# Designing a minibinder against a DUF5640 protein

A lone phenylalanine, accompanied by valines and leucines on strands and loops, marks this site on the DUF5640 domain-containing protein from Methanimicrococcus. The binder is a helical protein of 91 residues. The complexes described here are computer models, so both structures and binding outcomes are predictions rather than measurements.

Target sequence: MFSGCLGNSITGTWKSDDSSATITINKDGTYVASMGVVELKGDWVEDGDNYAFYFQGAKIGSAAFEDKKLRVTLGSGLLNISGTFTKQ

Starting binder: NDADFFLNFDFKSFLNPEGRRIVEAKFKSMPPEERRRVLERIVDRIARRVAREAKRELRRTSPEDVAEVKAKYTLLYQAEVAREILRLARQ

Here is the predicted structure of the unmutated complex.
């Protein structure tokens, strides 16, 4: 089975430049963000030129490309994984 | 049973398999009544703190953003409960 290199460029595993946080963004419209043994799961969609992250039906985050990196705003407080991410 | 009561807060959905194993091992070693009391204290303490923080933010939140703020504090609450249970389990 061959998987093309085409498709959504946001999909894949992204690692924070500044923390241990990671975000895995799947082609099926789901994402998993994690920090240590704690994780957050939800759905993502394209939102104009940007991307939106949903948790329990509400938008709780967004992302935009900054050159080859992804600028993410997601979560808050003790589970805040906002920052700049590099695709692995 | 009473053990299943605290699982209604779905804190396990915020733990990967390693975290789940740690918590499950600790709770197996506890009498059910002690387990329930400990979990109720953790949940109640965290819920009070999170509710105060949520109320403060909601007072300055426009109506179209209320759902987003509530989702944020639901996430914070569940993550805090999970972290506290893990902290207890590792002692």
């Amino acid at each position: 089975m061959f998987s093309g290199c085409l498709g959504n460029s946001i999909t894949g595993t992204w690692k924070s430049d500044d923390s241990s946080a990671t975000i895995t963004i799947n082609k099926d419209g789901t994402y998993v963000a994690s920090m240590g043994v704690v994780e957050l799961k939800g759905d993502w969609v394209e939102d104009g030129d940007n991307y939106a992250f949903y948790f329990q039906g509400a938008k709780i985050g967004s992302a935009a490309f900054e050159d080859k990196k992804l600028r993410v705003t997601l979560g808050s407080g003790l589970l805040n994984i906002s920052g700049t991410f590099t695709k692995q | 049973n009473d053990a299943d009561f605290f699982l209604n807060f779905d804190f396990k959905s915020f733990l990967n398999p390693e975290g789940r194993r740690i918590v499950e091992a600790k709770f197996k070693s506890m009498p059910p009544e002690e387990r329930r009391r400990v979990l109720e204290r953790i949940v109640d303490r965290i819920a009070r703190r999170v509710a105060r923080e949520a109320k403060r933010e909601l007072r300055r939140t426009s109506p179209e953003d209320v759902a987003e703020v509530k989702a944020k504090y639901t996430l914070l609450y569940q993550a805090e409960v999970a972290r506290e249970i893990l902290r207890l389990a590792r002692q």

Each step mutates the current lead, the best design so far, and is judged against it.

## Helix 4 and the target's leucine loop

Q: Step 1 is R83K. Binder Arg83, in helix 4, rests against target Leu78 and hydrogen-bonds to its backbone. Would this mutation likely compromise the binder's hold?

A: Unlikely; the predicted hold stays about the same, and Arg83 remains. Lysine only grazes Leu78, which suggests the lost hydrogen bond contributes little.

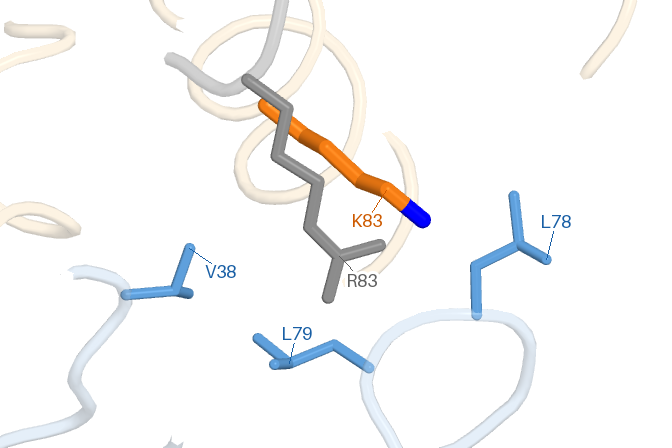
R83K beside target Val38, Leu78 and Leu79, with the old side chain gray, the new one orange and target residues blue. In every panel, a dashed line is a polar contact in that particular model; the text goes by what most predictions agree on, which may be fewer bonds.

Q: Step 2 combines N16R, E68I, T74S and R83I. Binder Asn16, in a loop, pairs backbones with target Val37, while Glu68, Thr74 and Arg83 in helix 4 meet target Lys59, Phe55 and Leu78 respectively. Where does this variant stand?

A: Behind the current lead in predicted binding, so it is dropped. The model cannot place it reliably, and no mutation can be singled out.

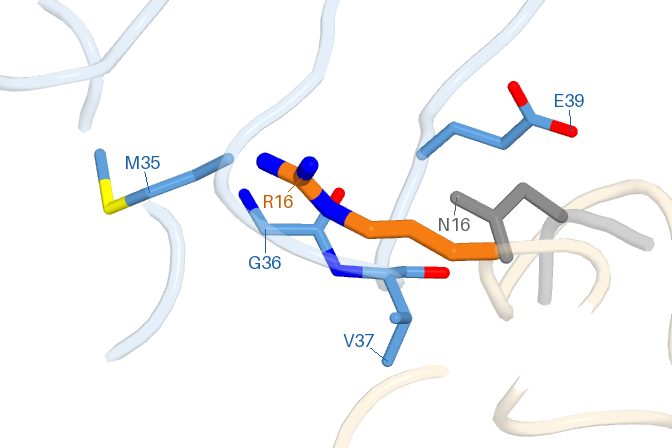
N16R, laid onto the earlier design's pose, near target Met35, Gly36, Val37 and Glu39.

Q: Step 3 pairs V43A with A79G. Binder Val43, in helix 3, has no consistent target contact; Ala79, in helix 4, lies against target Leu79. Briefly: this pair and binding?

A: It improves predicted binding, and both mutations are kept. Gly79 just brushes target Leu78 and Leu79, and Ala43 stays clear. Binder Lys72 loses contact with target Ser76, and binder Arg83 loses its hydrogen bond. Glycine may let the helix settle more comfortably, although neither mutation is tested alone.

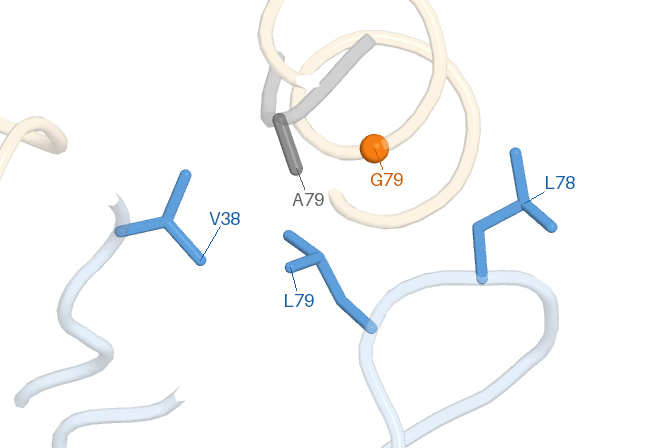
A79G near target Val38, Leu78 and Leu79.

Q: Step 4 combines E18S and I22Y in helix 2 with G79R and R83L. Binder Glu18 has no stable contact, Ile22 skims target Val37, and Gly79 and Arg83 face the target's leucine loop. Harmful or helpful?

A: Very harmful, by prediction, and all are discarded. No dependable complex emerges to show which mutation is responsible.

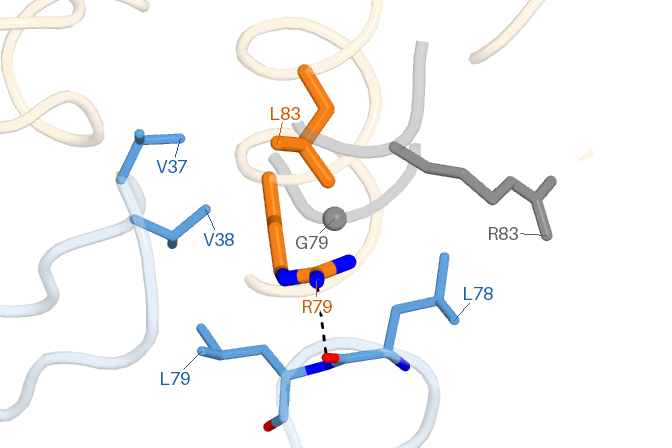
G79R and R83L near target Val37, Val38, Leu78 and Leu79.

Q: Step 5 is G79R alone, where the binder's glycine lightly touches target Leu78 and Leu79. Is the hold likely to suffer?

A: Yes, the predicted hold weakens sharply, with no reliable placement, so Gly79 stays. A long, charged side chain probably cannot fit against these leucines, which could by itself account for step 4.

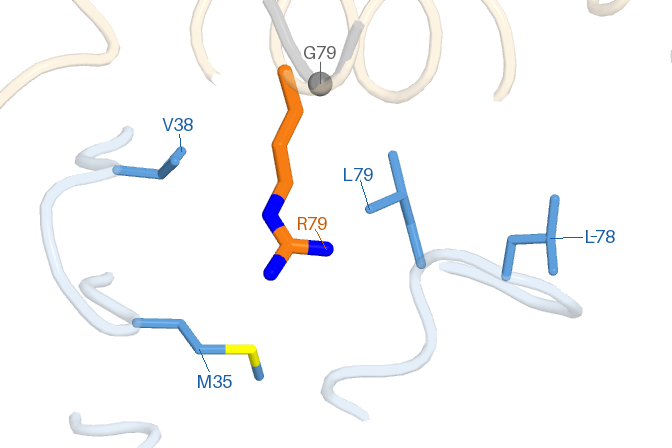
G79R near target Met35, Val38, Leu78 and Leu79.

## The target's strands and the binder residues facing them

Q: Step 6 is F14K. Binder Phe14, in the same loop as Asn16, forms a backbone hydrogen bond with target Glu39. How does the variant compare with the current lead?

A: It falls far behind in predicted binding and is rejected; its position on the target is uncertain. Lysine has the same backbone groups, so the aromatic ring may be what holds this loop in shape.

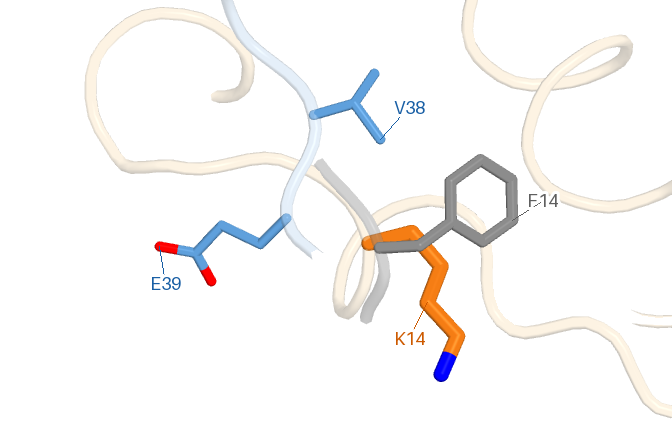
F14K beside target Val38 and Glu39.

Q: Step 7 is E68Q. Binder Glu68 now just reaches target Ala58. In short, what happens to binding?

A: Predicted binding improves, and this becomes the current lead. Gln68 settles against Ala58 and hydrogen-bonds to the backbone of target Lys59. A plausible reason is that the neutral amide can donate a hydrogen bond, which a charged carboxylate cannot.

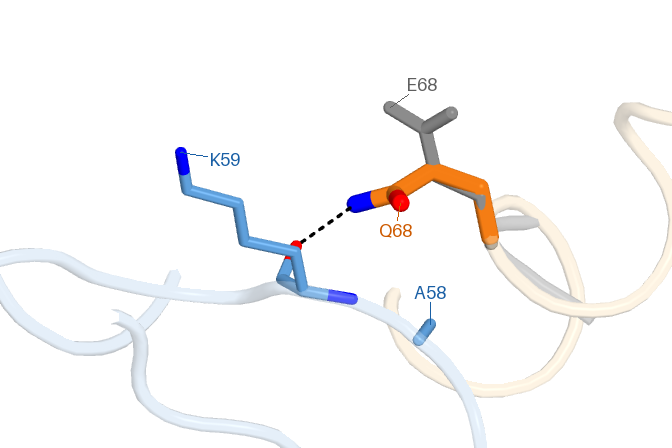
E68Q beside target Ala58 and Lys59.

Q: Step 8 is L75E. Binder Leu75, in helix 4, nestles among target Leu40, Phe55, Ile60, Gly75 and Ser76. Does the mutation help or harm?

A: It apparently harms predicted binding severely, and Leu75 is retained. The model finds no convincing fit, probably because burying a charge in this largely hydrophobic pocket is costly.

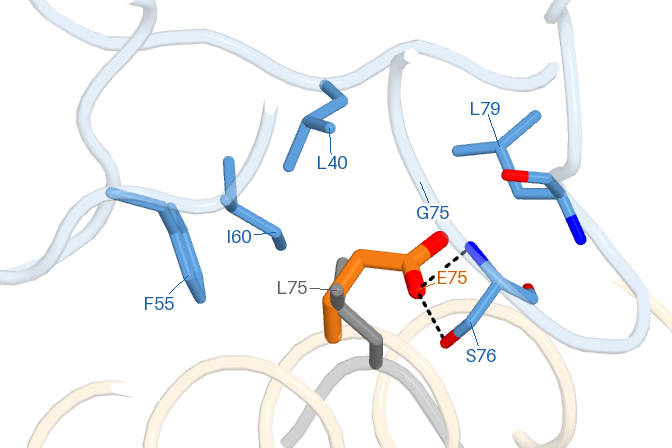
L75E among target Leu40, Phe55, Ile60, Gly75, Ser76 and Leu79.

Q: Step 9 is F14L. In the current lead, binder Phe14 leans on target Val38 as well as pairing backbones with Glu39. Would leucine likely loosen the hold?

A: Yes, the modelled hold is much weaker, so Phe14 stays. Leu14 keeps the backbone bond but loses Val38. Binder Asn16 lets go of target Ser34 and Val38, and binder Thr74 loses a hydrogen bond to target Gln56, despite new contacts from binder Glu18 and Arg83. With lysine also disfavored, the ring's size and shape seem to matter beyond hydrophobicity.

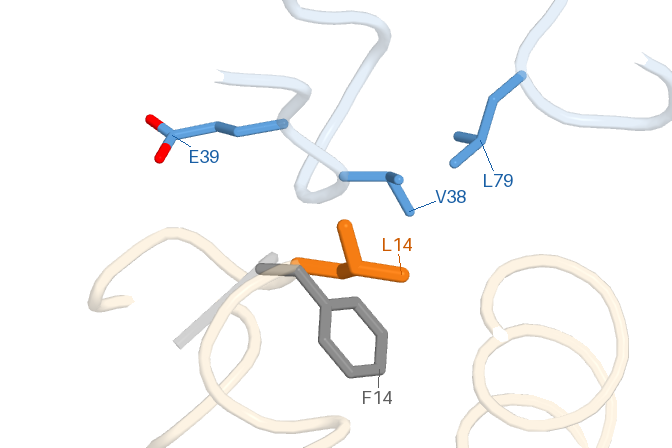
F14L near target Val38, Glu39 and Leu79.

Q: Step 10 is G19L. Binder Gly19, in helix 2, grazes target Val37. Where does this variant rank?

A: Behind the current lead in predicted binding, so it is set aside. Leu19 presses on Val37, but binder Leu86 loses its own contact there. The added bulk may simply displace an existing partner.

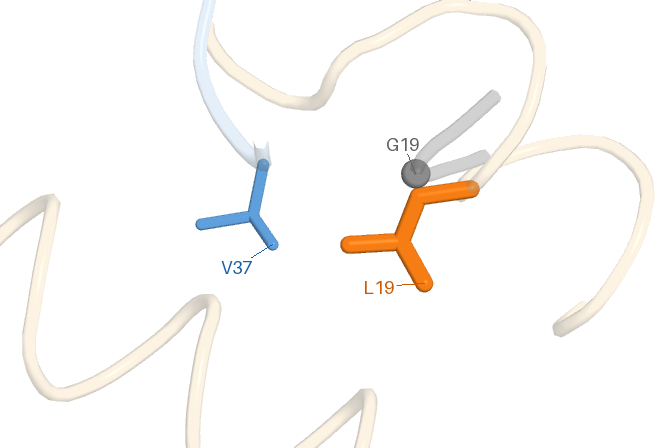
G19L beside target Val37.

Q: Step 11 is Q78M. Binder Gln78, in helix 4, skims target Leu40, Phe55 and Leu79. Briefly, the effect on binding?

A: The prediction improves, and Met78 is adopted. It sits against target Leu79, while binder Arg83 regains target Leu78 and binder Leu75 leaves target Ser76. A flexible, nonpolar side chain probably suits these oily surroundings better than an amide.

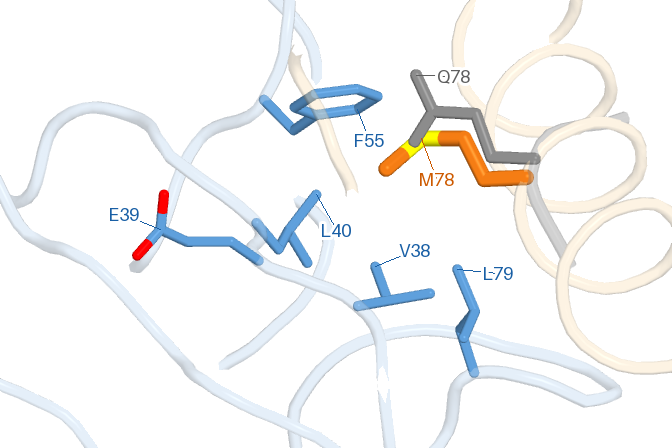
Q78M among target Val38, Glu39, Leu40, Phe55 and Leu79.

## Around the target's valine pair

Q: Step 12 is E18R, at a binder position with no lasting target contact. Is it harmful or helpful?

A: Neither, apparently: predicted binding is about level, and the current lead stands. Arg18 brushes target Gly36 and Val37, perhaps too lightly to matter.

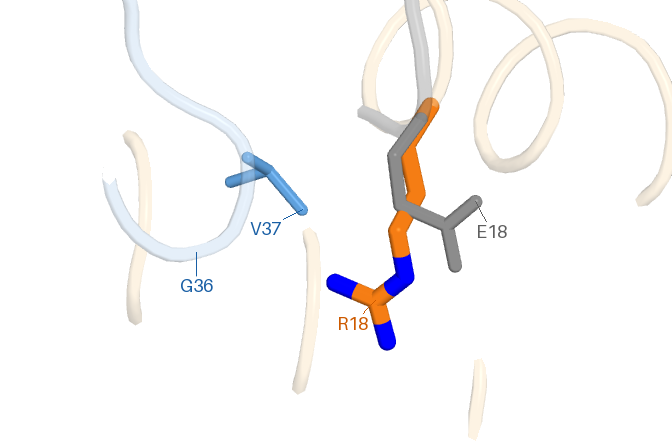
E18R near target Gly36 and Val37.

Q: Step 13 combines N16H, E80D, A82L and R83F. Binder Asn16 hydrogen-bonds to target Ser34 and the Gly36 and Val37 backbones, and lies against Val37 and Val38. In helix 4, Ala82 skims those valines, while Glu80 and Arg83 contact target Leu78. Would the set likely compromise the hold?

A: Yes, the predicted hold is far weaker, and nothing is kept. His16 retains the Val37 backbone bond but loses those to Ser34 and Gly36, and Asp80 hardly reaches Leu78. Leu82 and Phe83 meet target Val38, yet binder Phe14 leaves it, and binder Gln68 and Thr74 lose their hydrogen bonds. Crowding may shift the whole interface, but the cause is not isolated.

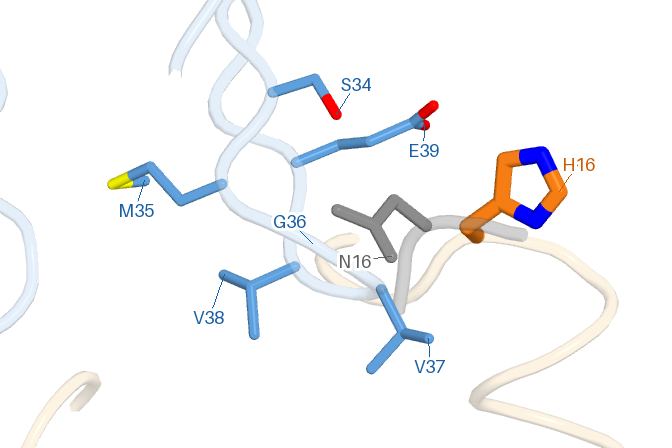
N16H beside target Ser34 through Glu39.

Q: Step 14 pairs N16Y with G79L. Binder Asn16 holds that same hydrogen-bond network, and Gly79 grazes target Leu78 and Leu79. Where does the pair stand?

A: Far behind in predicted binding, with no trustworthy placement, and it is discarded. Either mutation could be responsible: tyrosine may disrupt the network, and leucine may crowd position 79 as arginine seems to.

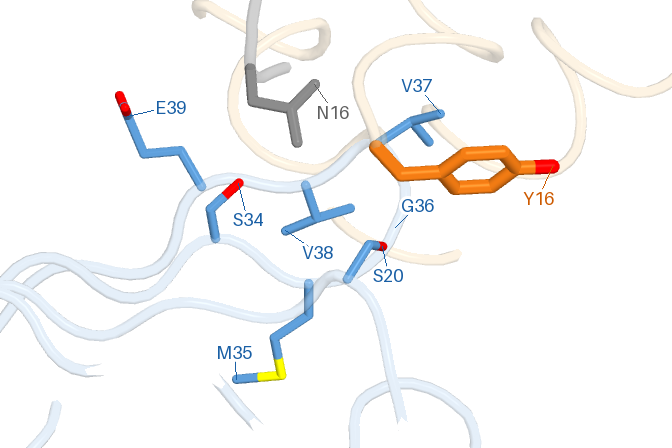
N16Y, laid onto the earlier design's pose, near target Ser20 and Ser34 through Glu39.

Q: Step 15 combines E18R, D44R, E80L and A82G. Binder Glu18 and Asp44 (helix 3) lack regular target contacts, Glu80 rests on target Leu78, and Ala82 skims target Val37 and Val38. What does this do to binding?

A: It improves predicted binding, and all are carried forward. Arg18 lies against Val37, Leu80 meets Leu78, Gly82 still skims the valines, and Arg44 stays clear. Binder Asn16 gains target Glu39, while binder Arg83 leaves Leu78. Leucine against leucine is a plausible benefit, but only E18R has been tried alone, with little effect.

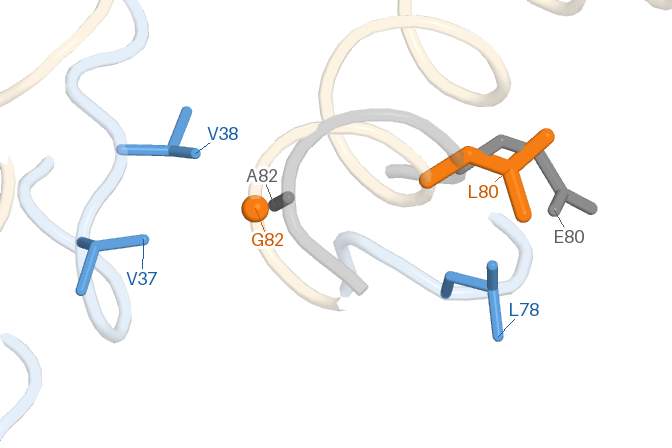
E80L and A82G near target Val37, Val38 and Leu78.

## The binder's supporting framework

Q: Step 16 is E53R. Binder Glu53, in helix 3, makes no sustained target contact. Helpful or harmful?

A: Apparently neither in the prediction, so Glu53 stays. Arg53 also misses the target, probably explaining why the charge reversal matters little.

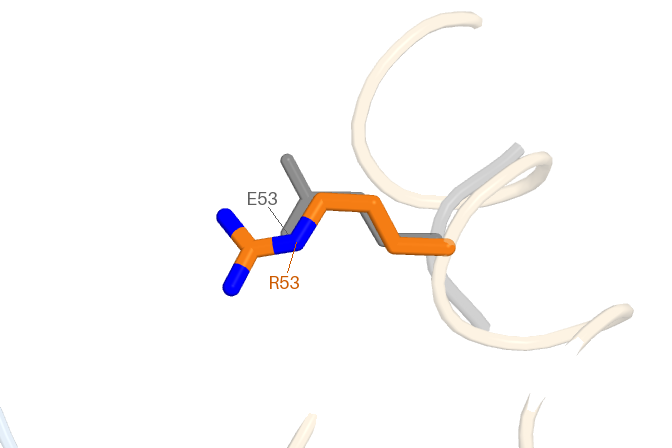
E53R, with no target residue close enough to draw.

Q: Step 17 is S62P. Binder Ser62, in the loop before helix 4, has no consistent target partner. Might the hold be compromised?

A: Unlikely; the computed hold is similar, and the current lead stands. Pro62 gains no partner, and the loop seems to tolerate its rigidity.

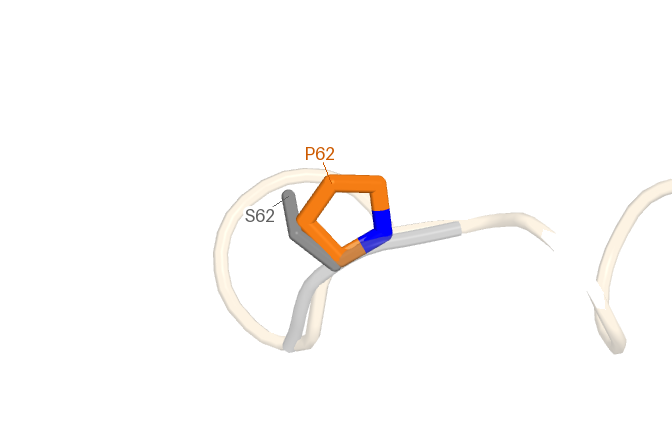
S62P, with no target residue near enough to show.

Q: Step 18 is F6E. Binder Phe6, in helix 1, does not regularly touch the target. How does this variant compare?

A: About level with the current lead in predicted binding, so it is not adopted. Glu6 is also off the interface, which likely explains the tolerance.

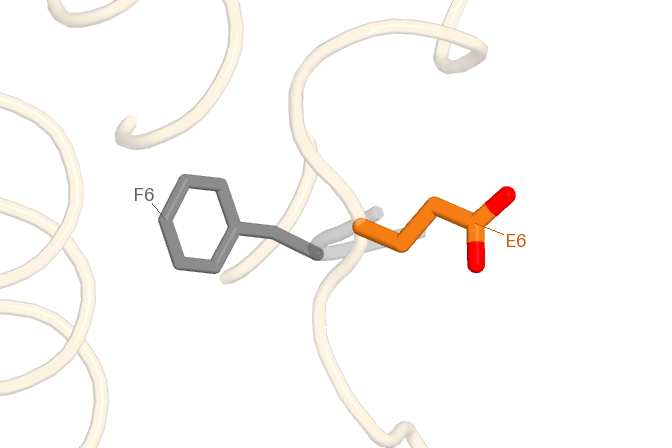
F6E, with the old binder laid onto the new pose and no target residue close enough to draw.

## What this target wants

The best design comes from step 15 and carries E18R, V43A, D44R, E68Q, Q78M, A79G, E80L and A82G. Its interface is confidently modelled, and it is predicted to bind far better than the start.

Final binder: NDADFFLNFDFKSFLNPRGRRIVEAKFKSMPPEERRRVLERIARRIARRVAREAKRELRRTSPEDVAQVKAKYTLLYMGLVGREILRLARQ

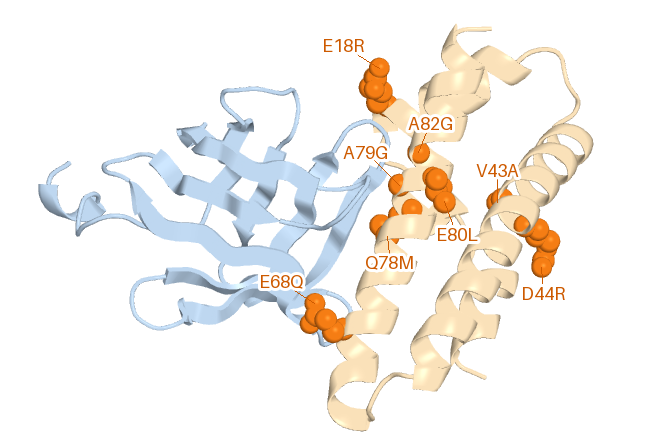
The whole final complex, with the target pale blue, the binder pale orange and side chains that differ from the start as orange spheres.

The predictions favor a nonpolar center on binder helix 4: Leu75 against target Leu40, Phe55 and Ile60, and Met78 against target Val38, Leu40, Phe55 and Leu79. Binder Leu80 covers target Leu78, while binder Arg18, Ile85 and Leu86 surround target Val37. At the rim, neutral polar side chains appear suitable, with binder Gln68 hydrogen-bonding to the target's Lys59 backbone and binder Thr74 to target Gln56.

In the binder's loop, the models favor aromatic Phe14, which pairs backbones with target Glu39, and compact, polar Asn16, which bonds to target Ser34, Gly36 and Val37. Replacements for Asn16 are tested only alongside other mutations, so that preference is less certain.

The predictions argue against a buried charge at binder position 75, loss of the ring at 14, and bulk at 19 or 79, where glycine probably leaves the room this target needs.